How does a binder hold a surface where charged side chains lie beside nonpolar ones? Covering the nonpolar parts can pay, but polar groups that lose their water need new partners. This is the problem posed by bacterial glycine cleavage system protein H, whose site here mixes glutamates and a lysine with aromatic and aliphatic residues. The binder is a nanobody. Nothing was measured at the bench: all structures and binding effects are computed.

Target: MLYSKTHEWFDKDANRIGITDHAQNALGDLTYIEILVEEGDEVSIGDEIAEIDSVKTSEVVYSPVSGIVASVNEDLEDSPQLINASAENEGWLVSFSSFDKNEDLMNSAAYETYRQEEH

Starting nanobody: QVQLQESGGGLVQPGGSLRLSCAASGSTISYYDMGWYRQAPGKQRELVAAITIGGSTKYADSVKGRFTISRDNAKNTVYLQMNSLKPEDTAVYYCTARLPFMGDTYWGQGTQVTVSS

Numbering runs sequentially along each chain, not by an antibody scheme. Every swap is in the binder, and each mutant is made from and compared with the parent, the best design so far.

What affinity change is expected from Ser56 to Asn in CDR2 with Pro100 to Gln in CDR3?

Prediction: None to speak of. Asn56 inherits serine's hydrogen bond to target Glu48. Gln100 leaves target Thr6, bonds to the Val60 backbone and lies against Tyr62. Binder residues 52 and 53 each lose a hydrogen bond, so gains and losses may cancel.

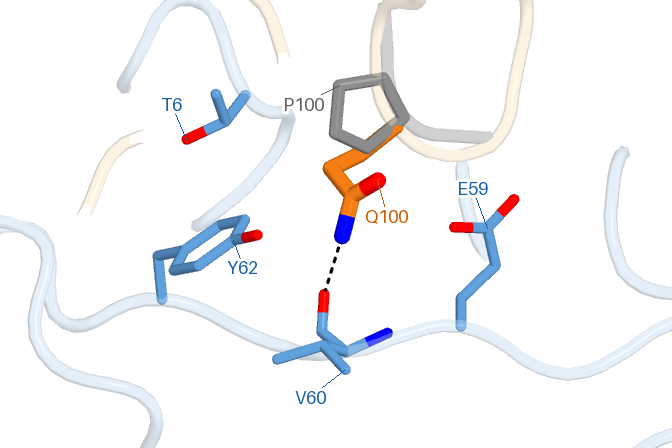
Pro100 to Gln near target Thr6, Val60 and Tyr62, with the old side chain gray, the new one orange and target residues blue. These views use one predicted model apiece and draw its polar contacts as dashes; a bond that most other predictions lack is treated as absent in the text.

With Asp33 to Phe in CDR1 and Gly55 to Lys in CDR2, would the binder hold on more firmly?

Prediction: No, far less firmly, and no reliable binding position emerges. Asp33 sits near the like charge of target Glu59, but it also hydrogen-bonds to Tyr62, which phenylalanine's ring cannot do. Gly55 only grazes target Glu48. Either swap could be responsible.

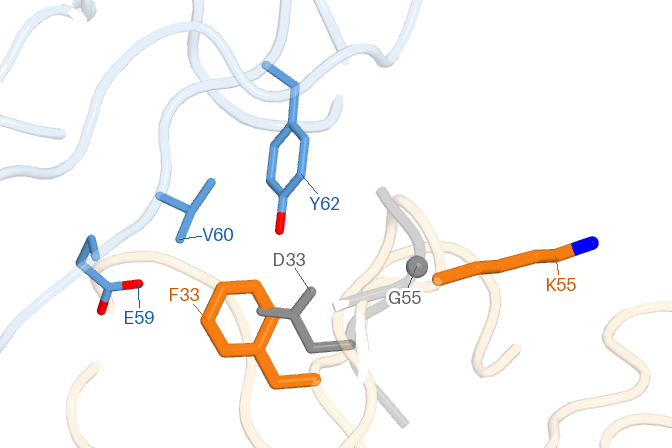
Asp33 to Phe and Gly55 to Lys, with target Glu59, Val60 and Tyr62.

Is Phe101 to Leu with Asp104 to Met, both in CDR3, affinity-enhancing, affinity-reducing or neutral?

Prediction: Neutral. Leu101 loses target Leu27 but retains His7, Ile19, Ala23 and Glu59, including the backbone bond to Glu59. Met104 rests on target His119, which the aspartate only brushed. A smaller hydrophobic residue seems workable at 101, at least in this pairing.

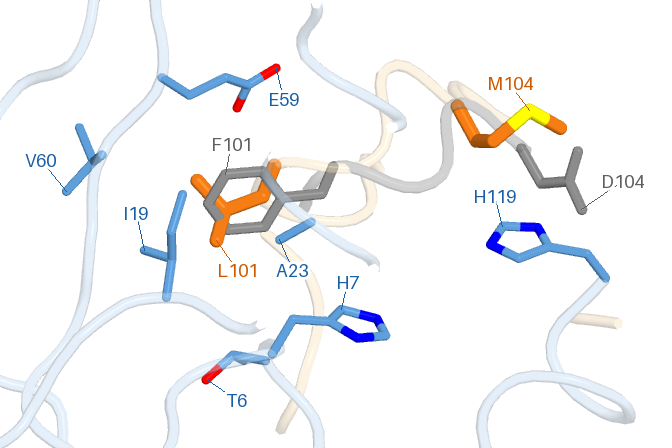
Phe101 to Leu and Asp104 to Met, with target His7, Ile19, Ala23, Glu59 and His119.

Does Tyr31 to Arg in CDR1 improve recognition of the target?

Prediction: No, recognition worsens sharply, leaving the complex uncertain. Tyr31 lies against target Lys5. Arginine probably suffers from replacing that ring with a positive charge beside another.

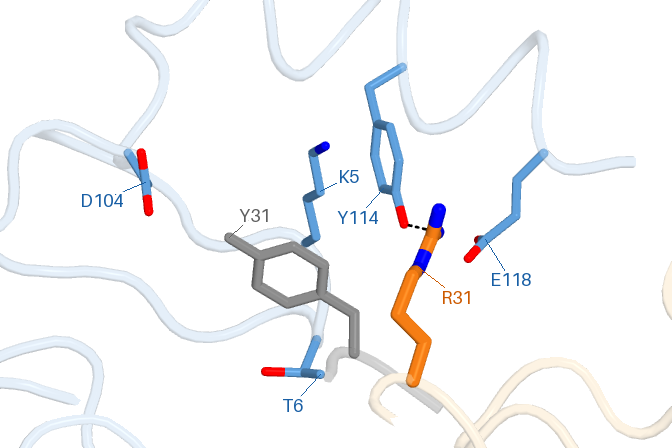
Tyr31 to Arg, with target Lys5, Thr6 and Asp104.

Would Thr52 to Ile in CDR2 with Leu99 to Val in CDR3 strengthen the grip?

Prediction: No, binding stays roughly where it was. Ile52 gives up threonine's hydrogen bond to target Glu48 and instead packs against Glu48, Val60 and Tyr62, perhaps an even trade. Val99 touches target Glu118, as leucine does.

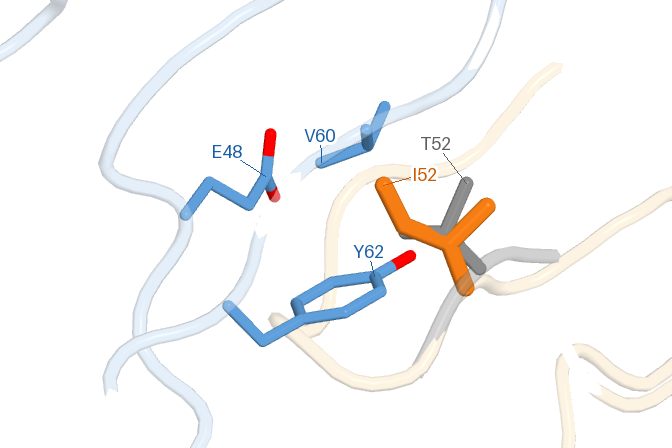
Thr52 to Ile, with target Glu48, Val60 and Tyr62.

After Pro100 to Asn alone, how well does the nanobody bind?

Prediction: Probably about as well as before. Like glutamine earlier, asparagine exchanges proline's contact with target Thr6 for a hydrogen bond to the Val60 backbone. The two interactions appear to be of similar worth.

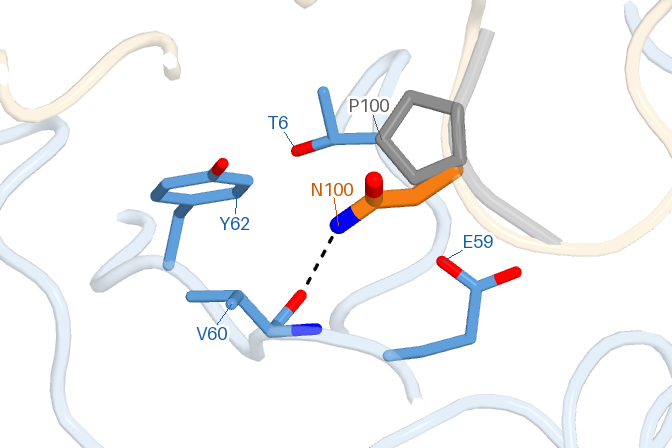
Pro100 to Asn, with target Thr6, Val60 and Tyr62.

What affinity change is expected from Ile53 to Met in CDR2?

Prediction: A decrease. Met53 keeps both the packing and the backbone bond with target Tyr62, and reaches Thr6 and Gly46 as well. The contacts do not explain the decline, though ordering a more flexible side chain may carry a cost.

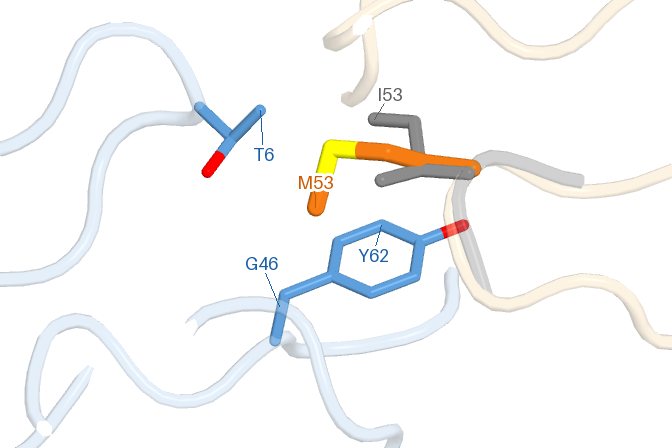
Ile53 to Met, with target Thr6, Gly46 and Tyr62.

With Ser56 to Gly in CDR2 and Tyr106 to Phe in CDR3, would the binder hold on more firmly?

Prediction: No, less firmly. Each swap removes a hydroxyl and its hydrogen bond: Ser56's to target Glu48, and Tyr106's to the Glu118 backbone. Gly56 hardly reaches Glu48, and Phe106 makes no lasting contact. Either loss, or both, could account for this.

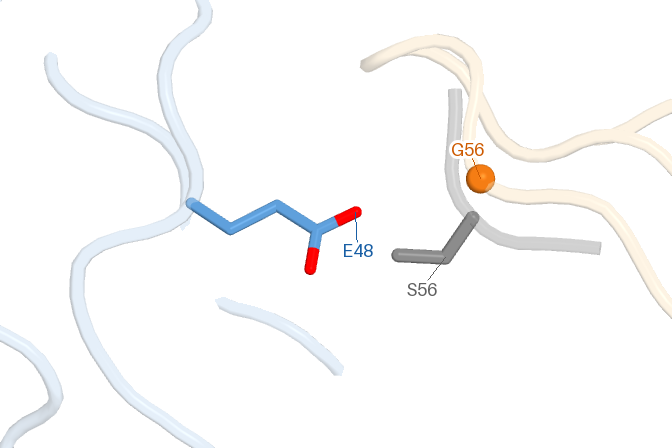
Ser56 to Gly, with target Glu48.

Classify Tyr32 to Phe in CDR1 with Phe101 to Asp as affinity-enhancing, affinity-reducing or neutral.

Prediction: Strongly affinity-reducing, with no dependable placement on the target. Tyr32 only skims target Glu118, whereas Phe101 nestles among His7, Ile19, Ala23, Leu27 and Glu59. A carboxylate in that largely nonpolar spot, beside a glutamate, is the likelier culprit, although it is not tested alone.

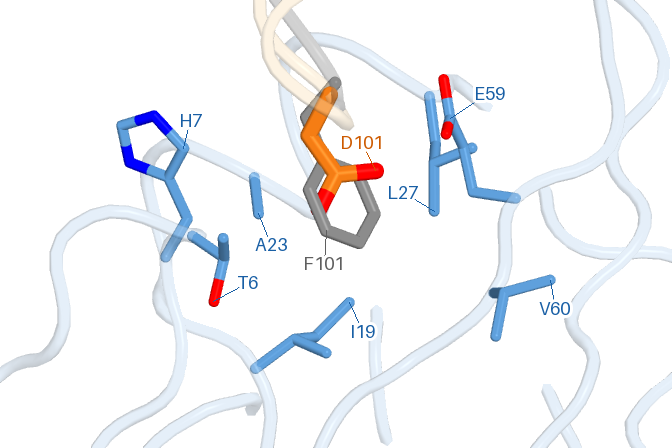
Phe101 to Asp, laid onto the parent's pose, with target His7, Ile19, Ala23, Leu27 and Glu59.

Does Phe101 to Asp with Met102 to Gln in CDR3 improve recognition?

Prediction: No, recognition is far worse, and the binding position is again unresolved. Met102 normally rests on target His7 and His22, so this mutant makes two adjacent hydrophobic contacts polar. Asp101 is common to both collapses, which adds to the suspicion against it.

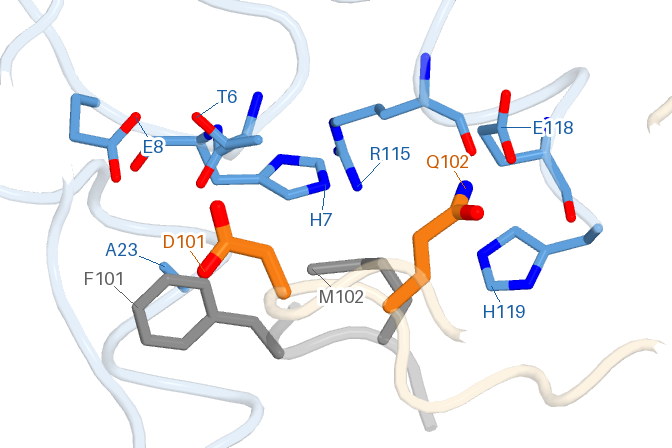
Phe101 to Asp and Met102 to Gln, laid onto the parent's pose, with target His7, Ala23 and Arg115.

Would Leu99 to Asn strengthen the grip?

Prediction: Yes, it strengthens binding. Where leucine leans on target Glu118, asparagine hydrogen-bonds to His7, Tyr114 and the Lys5 backbone. Its amide can both donate and accept, and probably satisfies polar groups that leucine and valine cannot. Binder Pro100 also gains target Tyr62 and Met102 gains Arg115, while Ile53 loses its backbone bond. This mutant becomes the parent.

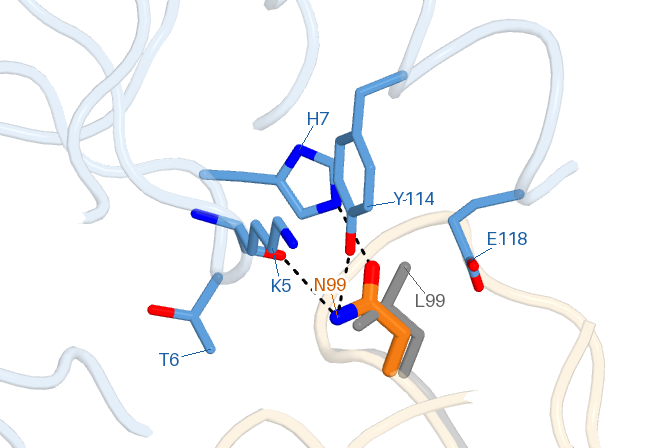
Leu99 to Asn, with target Lys5, His7, Tyr114 and Glu118.

After Tyr31 to His, how well does the nanobody bind?

Prediction: Probably less well than before. In the new parent, Tyr31 packs against target Lys5 and Thr6 and hydrogen-bonds to the target's Asp104. Histidine keeps only Lys5, apparently too short to do the rest.

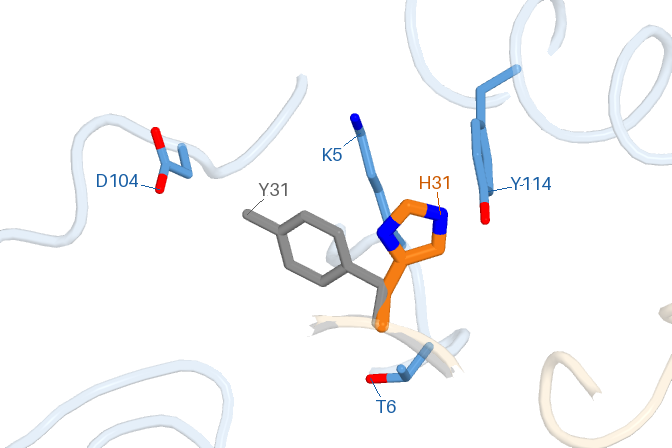
Tyr31 to His, with target Lys5, Thr6 and Asp104.

What affinity change is expected from Tyr31 to Trp with Tyr32 to Arg?

Prediction: A decrease. Trp31 touches target Lys5 and Tyr114 but loses Thr6 and Asp104. Tyr32 hydrogen-bonds to target Glu118 in this parent, yet Arg32 finds no steady partner despite its complementary charge. Binder Asn99 also abandons its earlier bonds for Glu118, so the damage may extend into CDR3.

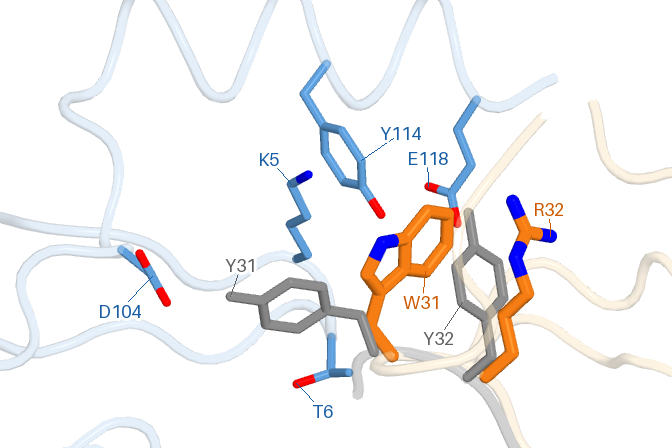
Tyr31 to Trp and Tyr32 to Arg, with target Lys5, Asp104, Tyr114 and Glu118.

With Tyr31 to Thr and, in CDR2, Gly54 to Asp, would the binder hold on more firmly?

Prediction: No, much less firmly, and the model settles on no clear complex. Threonine lacks the ring and reach of Tyr31. Gly54 sits at the fringe of target Gly46, Glu48 and Tyr62, where aspartate could crowd the surface or repel the glutamate. These effects cannot be separated.

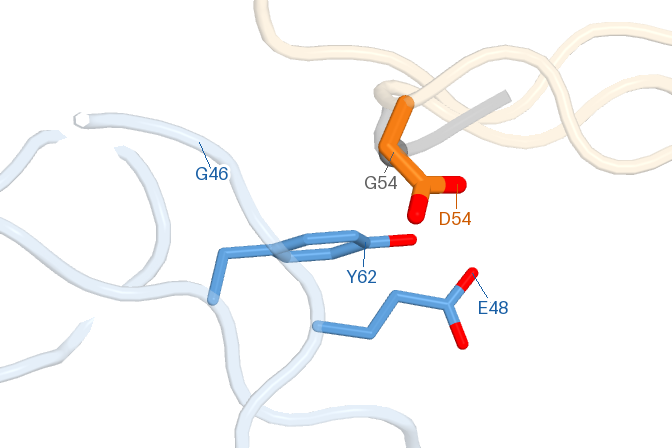
Gly54 to Asp, with target Gly46, Glu48 and Tyr62.

Is Asp33 to Trp with the binder's Asp104 to Ser affinity-enhancing, affinity-reducing or neutral?

Prediction: Strongly affinity-reducing, with the binder's placement left in doubt. Its Asp104 scarcely meets target Glu118 and His119, and methionine was tolerated there earlier. Suspicion therefore falls on Trp33, another bulky ring replacing a small hydrogen-bond partner of target Tyr62.

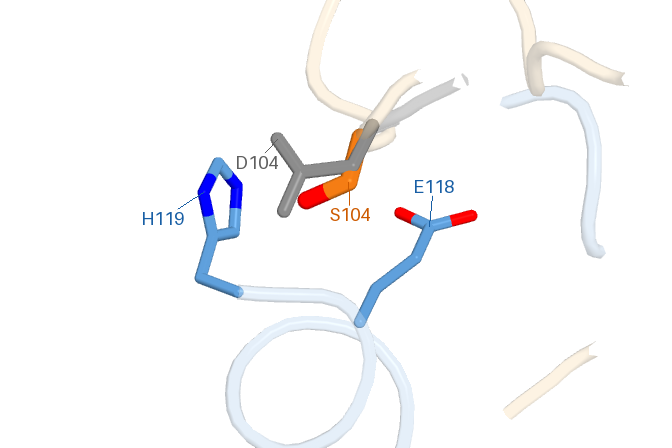
Binder Asp104 to Ser, with target Glu118 and His119.

Does Asp33 to Thr with Pro100 to Asn improve recognition?

Prediction: No, recognition worsens. Thr33 removes the like charge near target Glu59 but loses the bond to Tyr62. Asn100 trades target Thr6 and Tyr62 for the Val60 backbone, and binder Asn99 lets go of Lys5 and His7 while gaining Glu118. Asn100 was neutral alone, which points toward Thr33, but that was in a parent without Asn99.

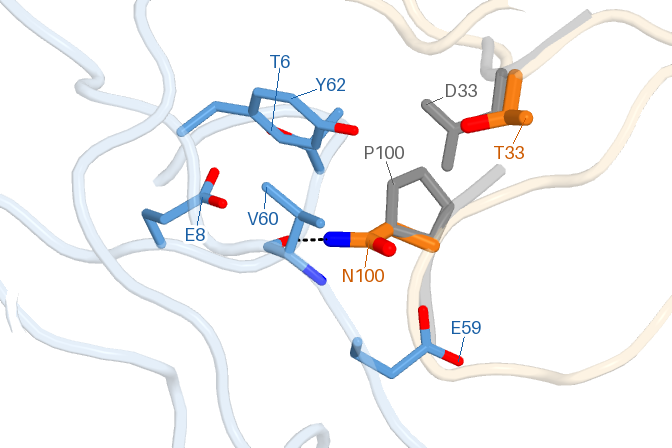
Asp33 to Thr and Pro100 to Asn, with target Thr6, Glu59, Val60 and Tyr62.

Would Tyr31 to Leu with Tyr32 to Asp strengthen the grip?

Prediction: No, it greatly weakens the grip, and no trustworthy arrangement is found. Leucine cannot supply Tyr31's hydrogen bond to target Asp104. Aspartate would put a negative charge near target Glu118, where Tyr32 offers a hydroxyl. Both changes plausibly contribute.

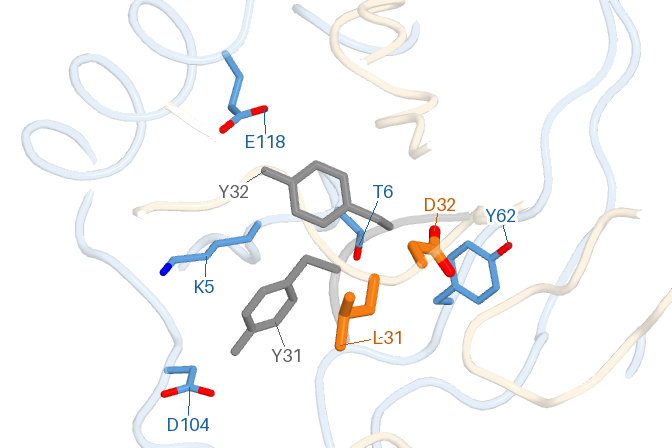
Tyr31 to Leu and Tyr32 to Asp, laid onto the parent's pose, with target Lys5, Asp104 and Glu118.

After Thr52 to Asn with Phe101 to Tyr, how well does the nanobody bind?

Prediction: Probably better than before. Asn52 preserves threonine's bond to target Glu48 and its packing on Tyr62. Tyr101 keeps target His7, Ala23, Leu27 and Glu59, with the backbone bond, but loses Ile19, and binder Pro100 slips off Tyr62. The contacts do not explain the gain, and neither swap can claim it alone. Both pass into the new parent.

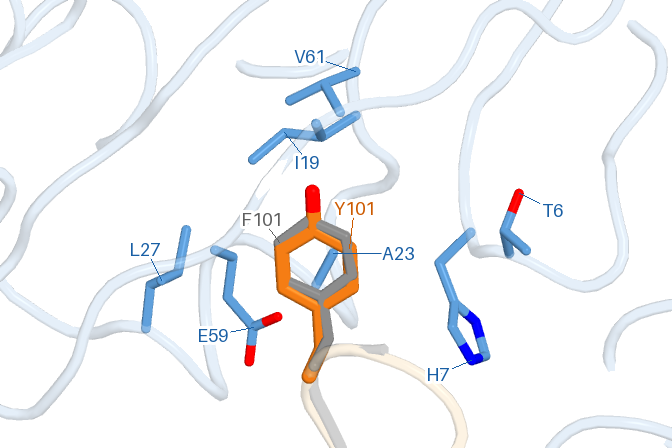
Phe101 to Tyr, with target His7, Ile19, Ala23, Leu27 and Glu59.

What affinity change is expected from Gly55 to Tyr with Tyr106 to Arg?

Prediction: An increase. Neither glycine nor tyrosine at 55 makes a steady contact, and Arg106 only grazes target Glu118, as Tyr106 does in this parent. Binder Asn52, however, gains a hydrogen bond to target Tyr62. A small shift in CDR2 or attraction between arginine and the acidic surface might help, but the cause is uncertain. Both swaps are kept.

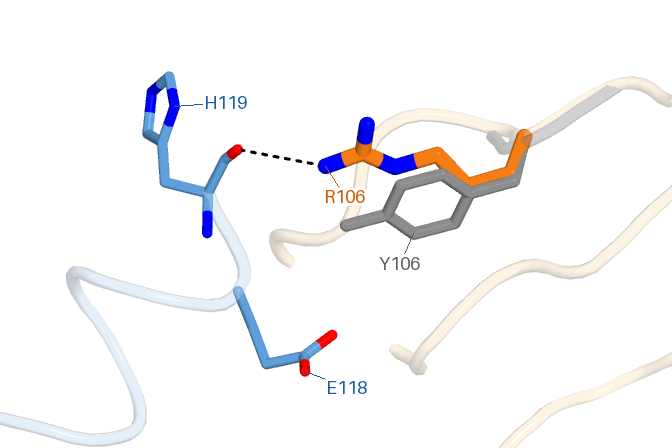
Tyr106 to Arg, with target Glu118 and His119.

This last mutant is the best overall, carrying Thr52 to Asn, Gly55 to Tyr, Leu99 to Asn, Phe101 to Tyr and Tyr106 to Arg. It is predicted to bind far better than the starting nanobody, with a confidently modelled interface.

Final nanobody: QVQLQESGGGLVQPGGSLRLSCAASGSTISYYDMGWYRQAPGKQRELVAAINIGYSTKYADSVKGRFTISRDNAKNTVYLQMNSLKPEDTAVYYCTARNPYMGDTRWGQGTQVTVSS

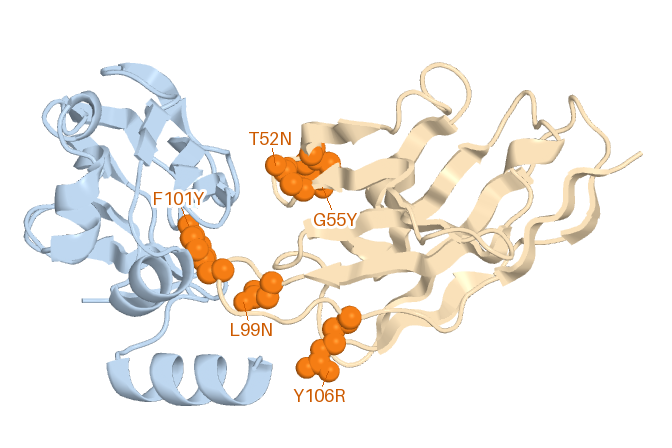
The final complex, with the target pale blue, the binder pale orange and side chains that differ from the start as orange spheres.

What, then, does this target want? The predictions favor a hydrophobic center surrounded by well-placed hydrogen bonds. In CDR3, binder position 101 suits a ring or a sizeable nonpolar side chain against target His7, Ala23 and Leu27, with Met102 packed alongside. Position 99 favors a small amide linking target Lys5, His7 and Tyr114, the only gain traced to a single swap. Binder Arg98 forms a salt bridge with target Glu59 at both start and finish, though it is never varied.

In CDR1, the predictions favor tyrosine at 31, covering target Lys5 and Thr6 and reaching Asp104, tyrosine at 32 for Glu118, and aspartate at 33 for Tyr62 despite the nearby like charge. In CDR2, they favor small polar residues at 52 and 56 facing target Glu48, although Ile52 is tolerated, and isoleucine over methionine at 53 against Tyr62.

They argue against replacing Tyr31 and, on the weaker evidence of paired swaps, against bulky rings at 33, new acidic residues at 32, 54 or 101, and stripping the hydroxyls from 56 and 106 together.